# Fitting a nanobody to the helices and loops of YajD

The site considered here on YajD, a putative HNH nuclease from Bacillota, mixes charged side chains with aliphatic and aromatic ones. A binder must cover the nonpolar surface while compensating any polar groups that it shields from water.

Target sequence: MFNFYKTSVWKSRREKILRRDKYCCRECKRYGKNREATTVHHVNPLEDYPQWRLESWNLISLCGKCHEKMHDRITDKLTALGLQWVERVERMKKIG

Starting nanobody (VHH) sequence: EVQLLESGGGEVQPGGSLRLSCAASGFTFNLYFMSWYRQAPGKQREWVSTISLLGSADYAESVKGRFTISRDNAKNTLYLQMSSLRAEDTAVYYCARMGRFSPSRTPSAYDVWGQGTLVTVKP

In silico complex, binder last:
Amino acid sequence: MFNFYKTSVWKSRREKILRRDKYCCRECKRYGKNREATTVHHVNPLEDYPQWRLESWNLISLCGKCHEKMHDRITDKLTALGLQWVERVERMKKIG
Amino acid sequence: EVQLLESGGGEVQPGGSLRLSCAASGFTFNLYFMSWYRQAPGKQREWVSTISLLGSADYAESVKGRFTISRDNAKNTLYLQMSSLRAEDTAVYYCARMGRFSPSRTPSAYDVWGQGTLVTVKP
Repeated sequence: MFNFYKTSVWKSRREKILRRDKYCCRECKRYGKNREATTVHHVNPLEDYPQWRLESWNLISLCGKCHEKMHDRITDKLTALGLQWVERVERMKKIG
Repeated sequence: EVQLLESGGGEVQPGGSLRLSCAASGFTFNLYFMSWYRQAPGKQREWVSTISLLGSADYAESVKGRFTISRDNAKNTLYLQMSSLRAEDTAVYYCARMGRFSPSRTPSAYDVWGQGTLVTVKP
């Protein structure tokens, strides 16, 4: 069974993103809070956009609580919070 | 297959109302900005309205206060509620999916178009 999250290329990219984000949750930082990140989240979901799976602009560091808020556990669809990040990274990518 | 299918067009008196629908299929609808465009005979396709993933809307000045764009992500459907219709609103109305990372409201920024639905406002 293939698991992208166990690949060496993912583990390397994950560490790069954590360093970029100074190991802080980017969602908590929006509210002026410094909280340690424990995961790296695909803003545009991996299942919908596998071609963006390693793109740094599509990856953000999150704490466990914020990561749980990105997807509805039942439907597996992005929540409003998740969609806000989709819009945010798309706007940032257009700029540069 | 990615498809957009408009419906709800027809003939209406000046001052009347119509509700257009656009059924989307073949893609994850809630990840896309969606727009309405229109094209009157002999004119270029004109932007009408855009709605964000979260429902924020923007409108052409000529339709502000009269048209309302909305979306139902659970039904994969885009809507345009038109009221206070005028003769100059007569056009074929198109539903369009904005390409990811599109810079603006030009037709080239949209990668999927519906076939259109005709709205005729009688003189």

All structures and binding outcomes below were computed, and none was measured. Residues are numbered sequentially along each chain, without an antibody numbering scheme.

In the starting model, the binder's CDR1 loop lay mainly against target residues Pro45, Asp48 and Tyr49. CDR2 met the target helix from Ala80 to Glu87, and CDR3 reached the target's Trp52, Trp57 and Glu90. Each step made one or more swaps in the parent sequence, meaning the best design up to that point, and was compared with it.

## 1. Asn30 to Gln

Binder Asn30, in CDR1, only grazed target Leu83. Under the swap to Gln, predicted binding was far better, and this variant became the parent sequence.

Gln30 packed against target Lys77, Leu78 and Leu83 and hydrogen-bonded to the Leu78 backbone. Binder Asn73 and Asn76 also gained hydrogen bonds to target Lys77. The extra methylene probably brought the amide within reach of the target loop.

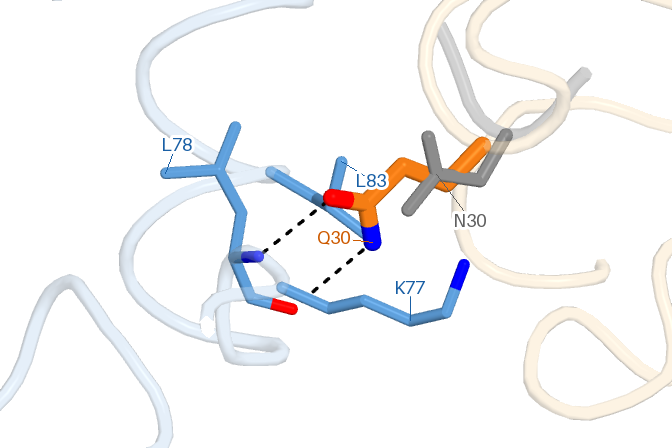
Asn30 to Gln is shown with the old side chain in gray, the new one in orange, and target Lys77, Leu78 and Leu83 in blue. Throughout, dashed lines are the polar contacts of just the one model drawn; the description keeps to bonds found in a majority of the models.

## 2. Phe33 to Gly and Leu54 to Ile

Binder Phe33, in CDR1, brushed target Glu87, while Leu54, in CDR2, rested on target Ala80, Leu83, Gln84 and Glu87. Under these swaps, the interface was predicted to become weaker.

Gly33 made no lasting contact, and Ile54 lost target Ala80 and the backbone hydrogen bond to Glu87. Glycine's flexibility or isoleucine's branching near the backbone could have been responsible.

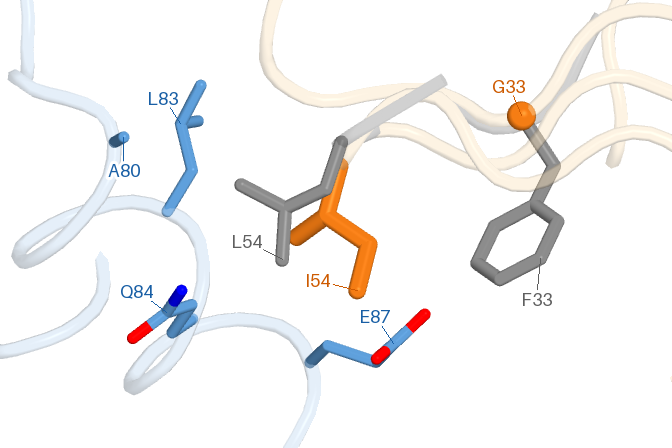
Leu54 to Ile and Phe33 to Gly appear with target Ala80, Leu83, Gln84 and Glu87.

## 3. Ser102 to Phe

Binder Ser102, in CDR3, made a backbone hydrogen bond to target Lys94. For the swap to Phe, the computed binding verdict was unfavorable.

The bond disappeared, and the ring found no stable partner. A large nonpolar group left unburied may have disturbed the loop.

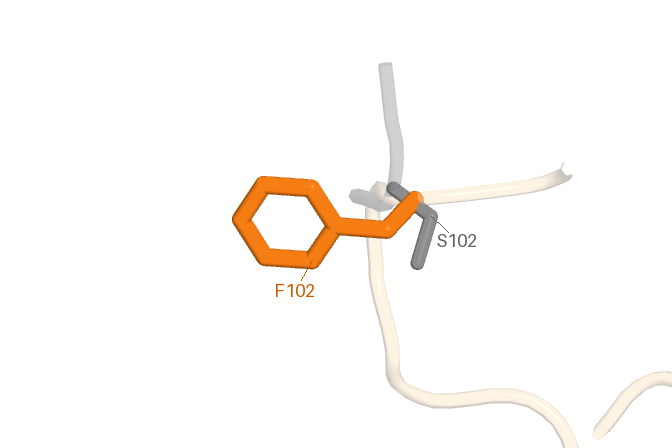
Ser102 to Phe is shown with no target residue near enough to draw.

## 4. Ser52 to Lys and Gly99 to Lys

Binder Ser52, in CDR2, hydrogen-bonded to target Glu87, whereas Gly99, in CDR3, had no persistent contact. With two lysines, the modelled association seemed to improve, and both swaps entered the parent sequence.

Lys52 only skimmed target Glu87, and Lys99 had no settled partner, so direct contacts did not explain the gain. Added positive charge may have complemented the site's acidic residues, but neither swap was tested alone.

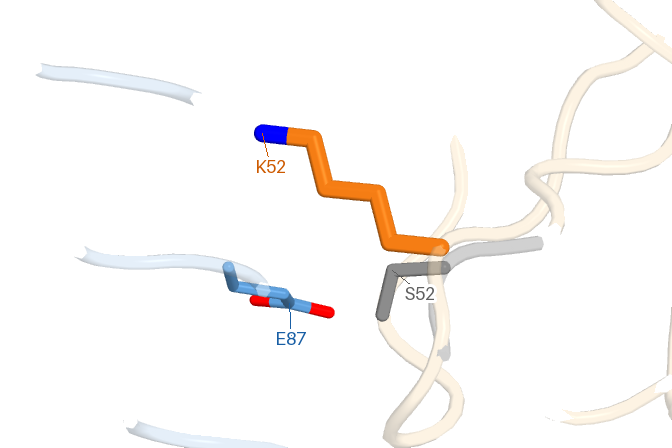
Ser52 to Lys appears beside target Glu87.

## 5. Gln30 to Ser

Binder Gln30 lay against target Leu78 and Leu83 and bonded to the Leu78 backbone. The Ser variant's predicted engagement likely faded, so Gln stayed.

Ser30 kept only a marginal contact with target Leu83. Like the original Asn, it appeared too short to reach the target backbone.

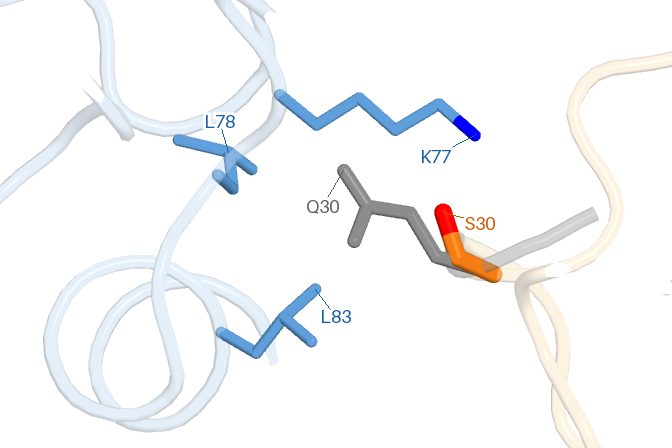
Gln30 to Ser appears with target Lys77, Leu78 and Leu83.

## 6. Leu31 to Tyr and Arg100 to Trp

Binder Leu31, in CDR1, nestled among target Pro45, Asp48, Tyr49 and Val86. Arg100, in CDR3, hydrogen-bonded to target Asn44 and Tyr49, leaned on Tyr49 and Trp52, and formed a salt bridge with Glu90. Under the two swaps, predicted binding was far worse.

The binder could not be placed reliably. Crowding and the loss of arginine's polar bonds were both plausible causes, which this step could not separate.

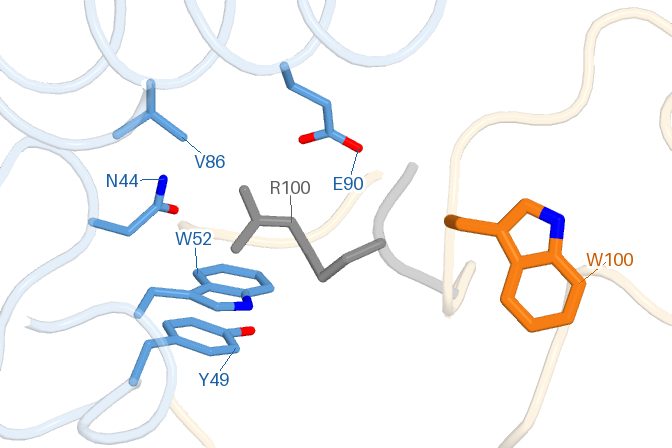
Arg100 to Trp is laid onto the parent's pose beside target Asn44, Tyr49, Trp52, Val86 and Glu90.

## 7. Arg100 to Leu

Binder Arg100 linked the target's loop residues Asn44 and Tyr49 with helical Glu90. Under the swap to Leu, the interface was expected to become far weaker.

No dependable pose emerged. Leucine offers neither charge nor side-chain hydrogen bonds, which suggested that hydrophobic packing could not replace the guanidinium group.

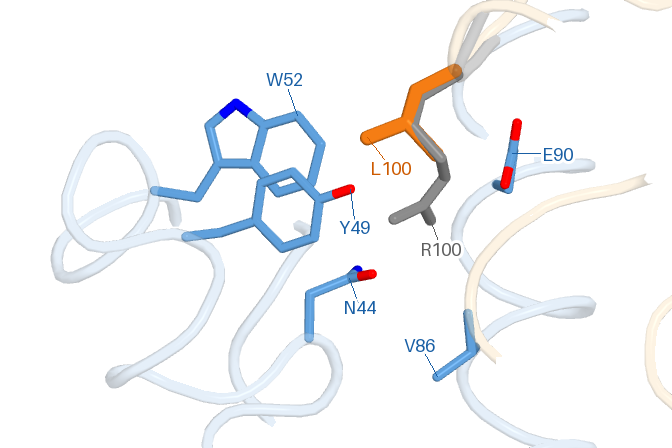
Arg100 to Leu is superimposed on the parent's pose near target Asn44, Tyr49, Trp52, Val86 and Glu90.

## 8. Pro103 to Leu

Binder Pro103, in CDR3, made glancing contact with target Lys94. For the swap to Leu, the computed verdict was about neutral, and Pro was retained.

Leu103 packed against target Lys94, while binder Arg100 lost its packing with target Tyr49. Contact with a flexible lysine was probably worth little.

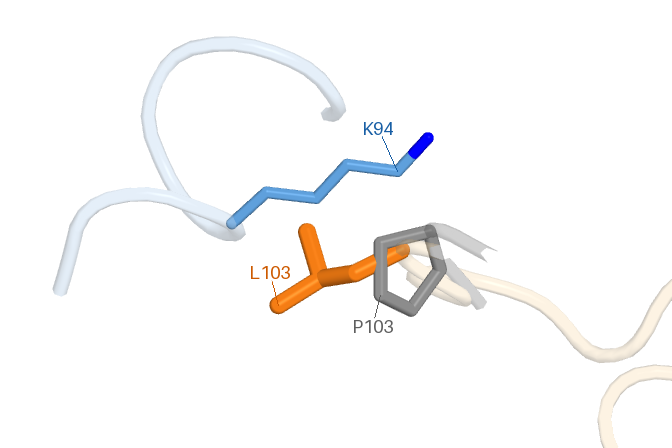
Pro103 to Leu appears beside target Lys94.

## 9. Arg100 to Trp and Phe101 to Lys

Next to binder Arg100 and its polar network, Phe101 lay against target Trp52, Trp57, Glu90, Lys93 and Lys94. With both replaced, the modelled association seemed to deteriorate sharply.

Trp100 held no regular contact. Lys101 hydrogen-bonded to target Tyr49 and touched Val86 and Glu90, but neither target tryptophan. The cation and the aromatic ring apparently could not trade places, although each swap's share of the loss remained unknown.

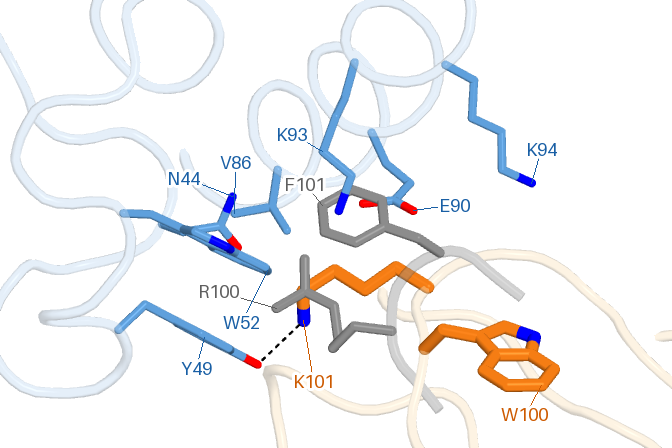
Arg100 to Trp and Phe101 to Lys appear with target residues including Tyr49, Trp52, Val86 and Glu90.

## 10. Leu31 to Trp

Binder Leu31 sat between the target loop around Asp48 and helical Val86. The Trp variant's predicted engagement likely faded severely.

The model gave no trustworthy arrangement from which to read contacts. The indole was probably too large for the space that leucine filled.

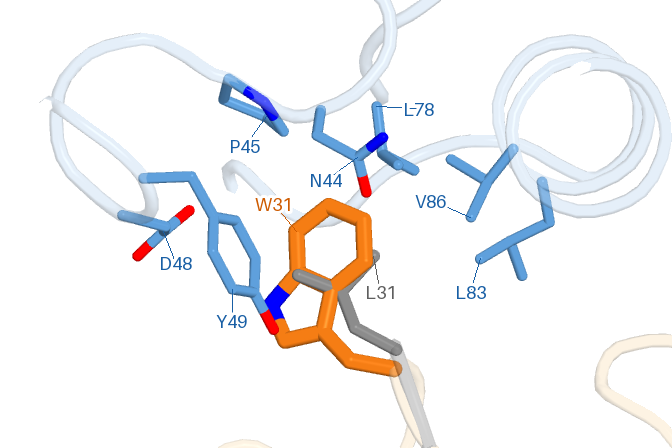
Leu31 to Trp is shown among target residues including Pro45, Asp48, Tyr49 and Val86.

## 11. Thr28 to Gln

Binder Thr28, in CDR1, touched and hydrogen-bonded to target Asp48. Under the swap to Gln, computed binding was worse.

Gln28 preserved both interactions, but binder Leu31 lost its packing with target Pro45 and Asp48. The longer side chain may have kept its bond by displacing the surrounding loop.

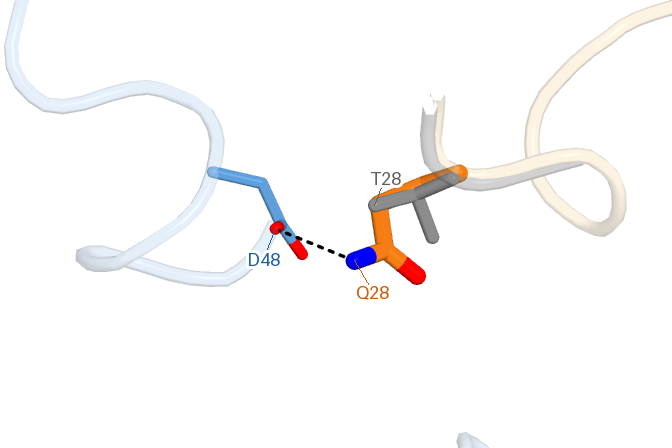
Thr28 to Gln appears beside target Asp48.

## 12. Leu31 to His

In the parent sequence, Leu31 contacted target Pro45, Asp48, Tyr49 and Val86. Under the swap to His, the interface was predicted to become far weaker.

His31 gained a hydrogen bond to target Tyr49 but lost Val86, and several nearby contacts lapsed. Together with the Trp result, and consistent with the paired Tyr swap, this suggested a space better suited to an aliphatic side chain than to a flat ring.

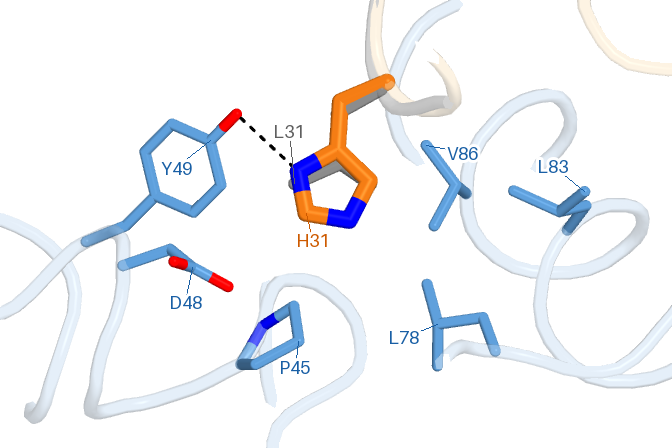
Leu31 to His is shown among target residues including Pro45, Asp48, Tyr49 and Val86.

## 13. Leu53 to His and Pro103 to Asp

Binder Leu53, in CDR2, covered target Leu83, Val86 and Glu87, while binder Pro103 scarcely reached target Lys94. For this pair, the predicted binding verdict was unfavorable.

His53 hydrogen-bonded to target Glu87 but left Leu83 and Val86. Asp103 formed a salt bridge with target Lys94, while binder Leu54 and Ser102 lost backbone hydrogen bonds. The new polar contacts apparently did not repay these losses.

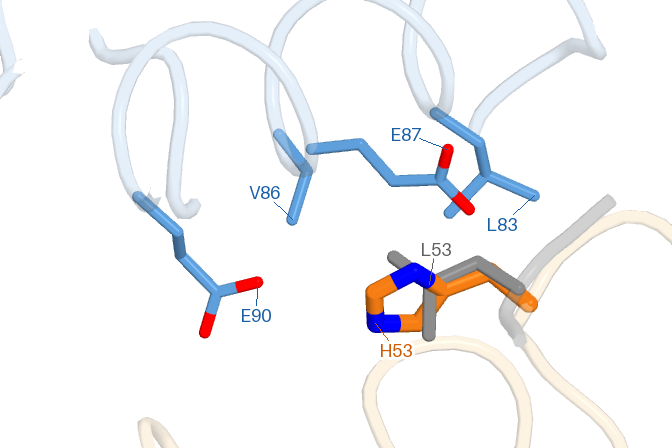
Leu53 to His appears with target Leu83, Val86, Glu87 and Glu90.

## 14. Leu53 to Asn and Pro103 to Glu

The same binder residues, Leu53 on the target helix and Pro103 near target Lys94, were replaced again. With Asn and Glu, the modelled association seemed to deteriorate.

Asn53 retained only target Glu87, and Glu103 found no consistent partner. Both polar replacements at position 53 thus gave up target Leu83 and Val86. That was a plausible common cause, although an acidic residue at 103 could also have contributed.

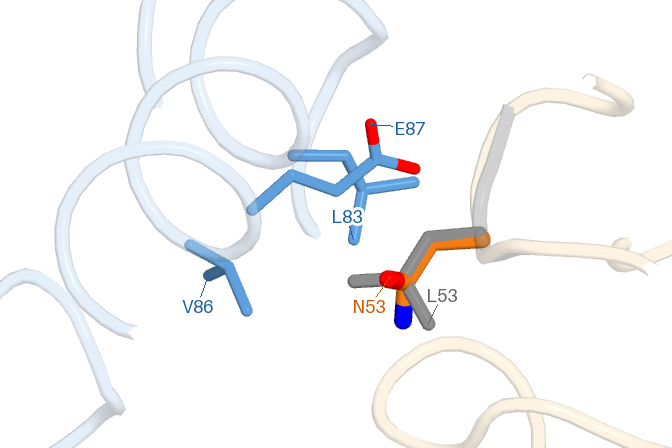
Leu53 to Asn appears with target Leu83, Val86 and Glu87.

## 15. Leu54 to His

Binder Leu54 rested on target Ala80, Leu83 and Gln84 and made a backbone hydrogen bond to Glu87. The His variant's computed engagement likely faded greatly.

His54 kept target Ala80 and Gln84 but lost Leu83 and the bond. Ile had also lost that bond, suggesting that leucine's particular shape helped seat CDR2 on the helix.

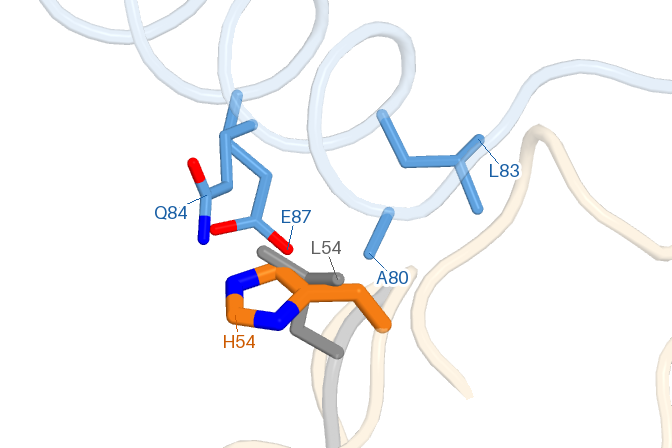
Leu54 to His appears with target Ala80, Leu83, Gln84 and Glu87.

## 16. Ser102 to Arg

Binder Ser102 still held its backbone hydrogen bond to target Lys94. Under the swap to Arg, predicted binding was essentially unaffected, and Ser stayed.

Arg102 lost the bond and merely brushed target Glu90. Loss of that bond alone therefore seemed unlikely to explain the Phe result, and the position may simply have preferred polar side chains.

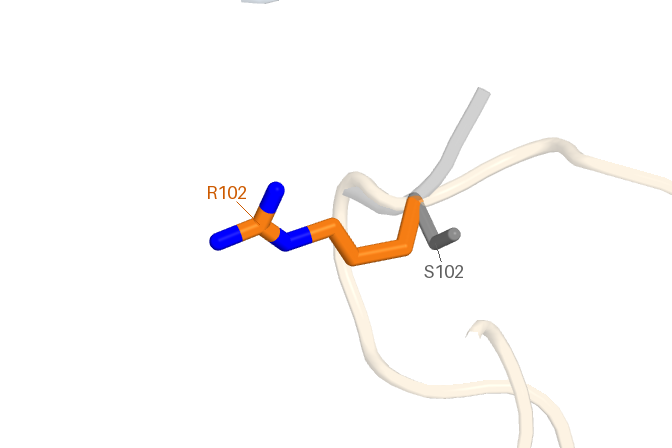
Ser102 to Arg is shown with no target residue in drawing range.

## 17. Tyr32 to Ala

Binder Tyr32, in CDR1, hydrogen-bonded to target Tyr49. Under the swap to Ala, the interface was predicted to become stronger, and the variant became the parent sequence.

Ala32 had no sustained contact of its own. However, binder Phe33 and Arg100 gained packing against target Glu90, as did binder Leu54 against target Glu87. Removing the ring may have let these residues settle onto the helix, outweighing the lost bond.

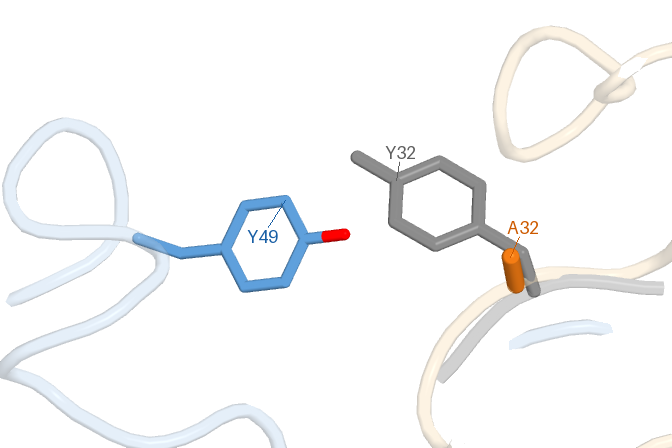
Tyr32 to Ala appears beside target Tyr49.

## The resulting design and the target's preferences

The best design of the series carried Asn30 to Gln, Tyr32 to Ala, Ser52 to Lys and Gly99 to Lys. Its predicted binding was far better than that of the starting design, and its interface was modelled with confidence.

Final sequence: EVQLLESGGGEVQPGGSLRLSCAASGFTFQLAFMSWYRQAPGKQREWVSTIKLLGSADYAESVKGRFTISRDNAKNTLYLQMSSLRAEDTAVYYCARMKRFSPSRTPSAYDVWGQGTLVTVKP

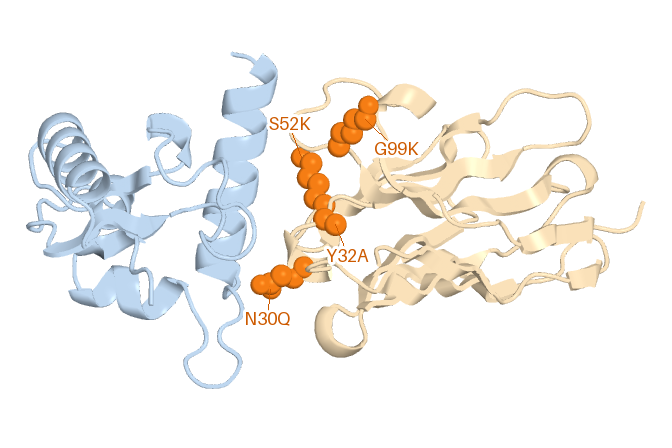
The final complex is shown with the target in pale blue, the binder in pale orange, and side chains that differ from the start as orange spheres.

In CDR1, the predictions favored compact Thr28 beside target Asp48, a Gln30 long enough to bond to the target's Leu78 backbone, aliphatic Leu31 between loop and helix, and small Ala32. In CDR2, they favored leucines at 53 and 54 over the nonpolar patch around target Leu83, although position 53 was varied only in paired swaps. In CDR3, they favored Arg100 bridging target Asn44, Tyr49 and Glu90, alongside aromatic Phe101 on the target's tryptophans, a role inferred mainly from its contacts. Lysines at binder positions 52 and 99 were favored as a pair, while Arg at 102 and Leu at 103 were tolerated.

The predictions argued against rings at binder position 31, His at 54, nonpolar replacements for Arg100, Phe at 102 and shorter side chains at 30. Overall, they favored preserving the close fit of the leucines and the bonds of Arg100 over adding a hydrogen bond or salt bridge at their expense.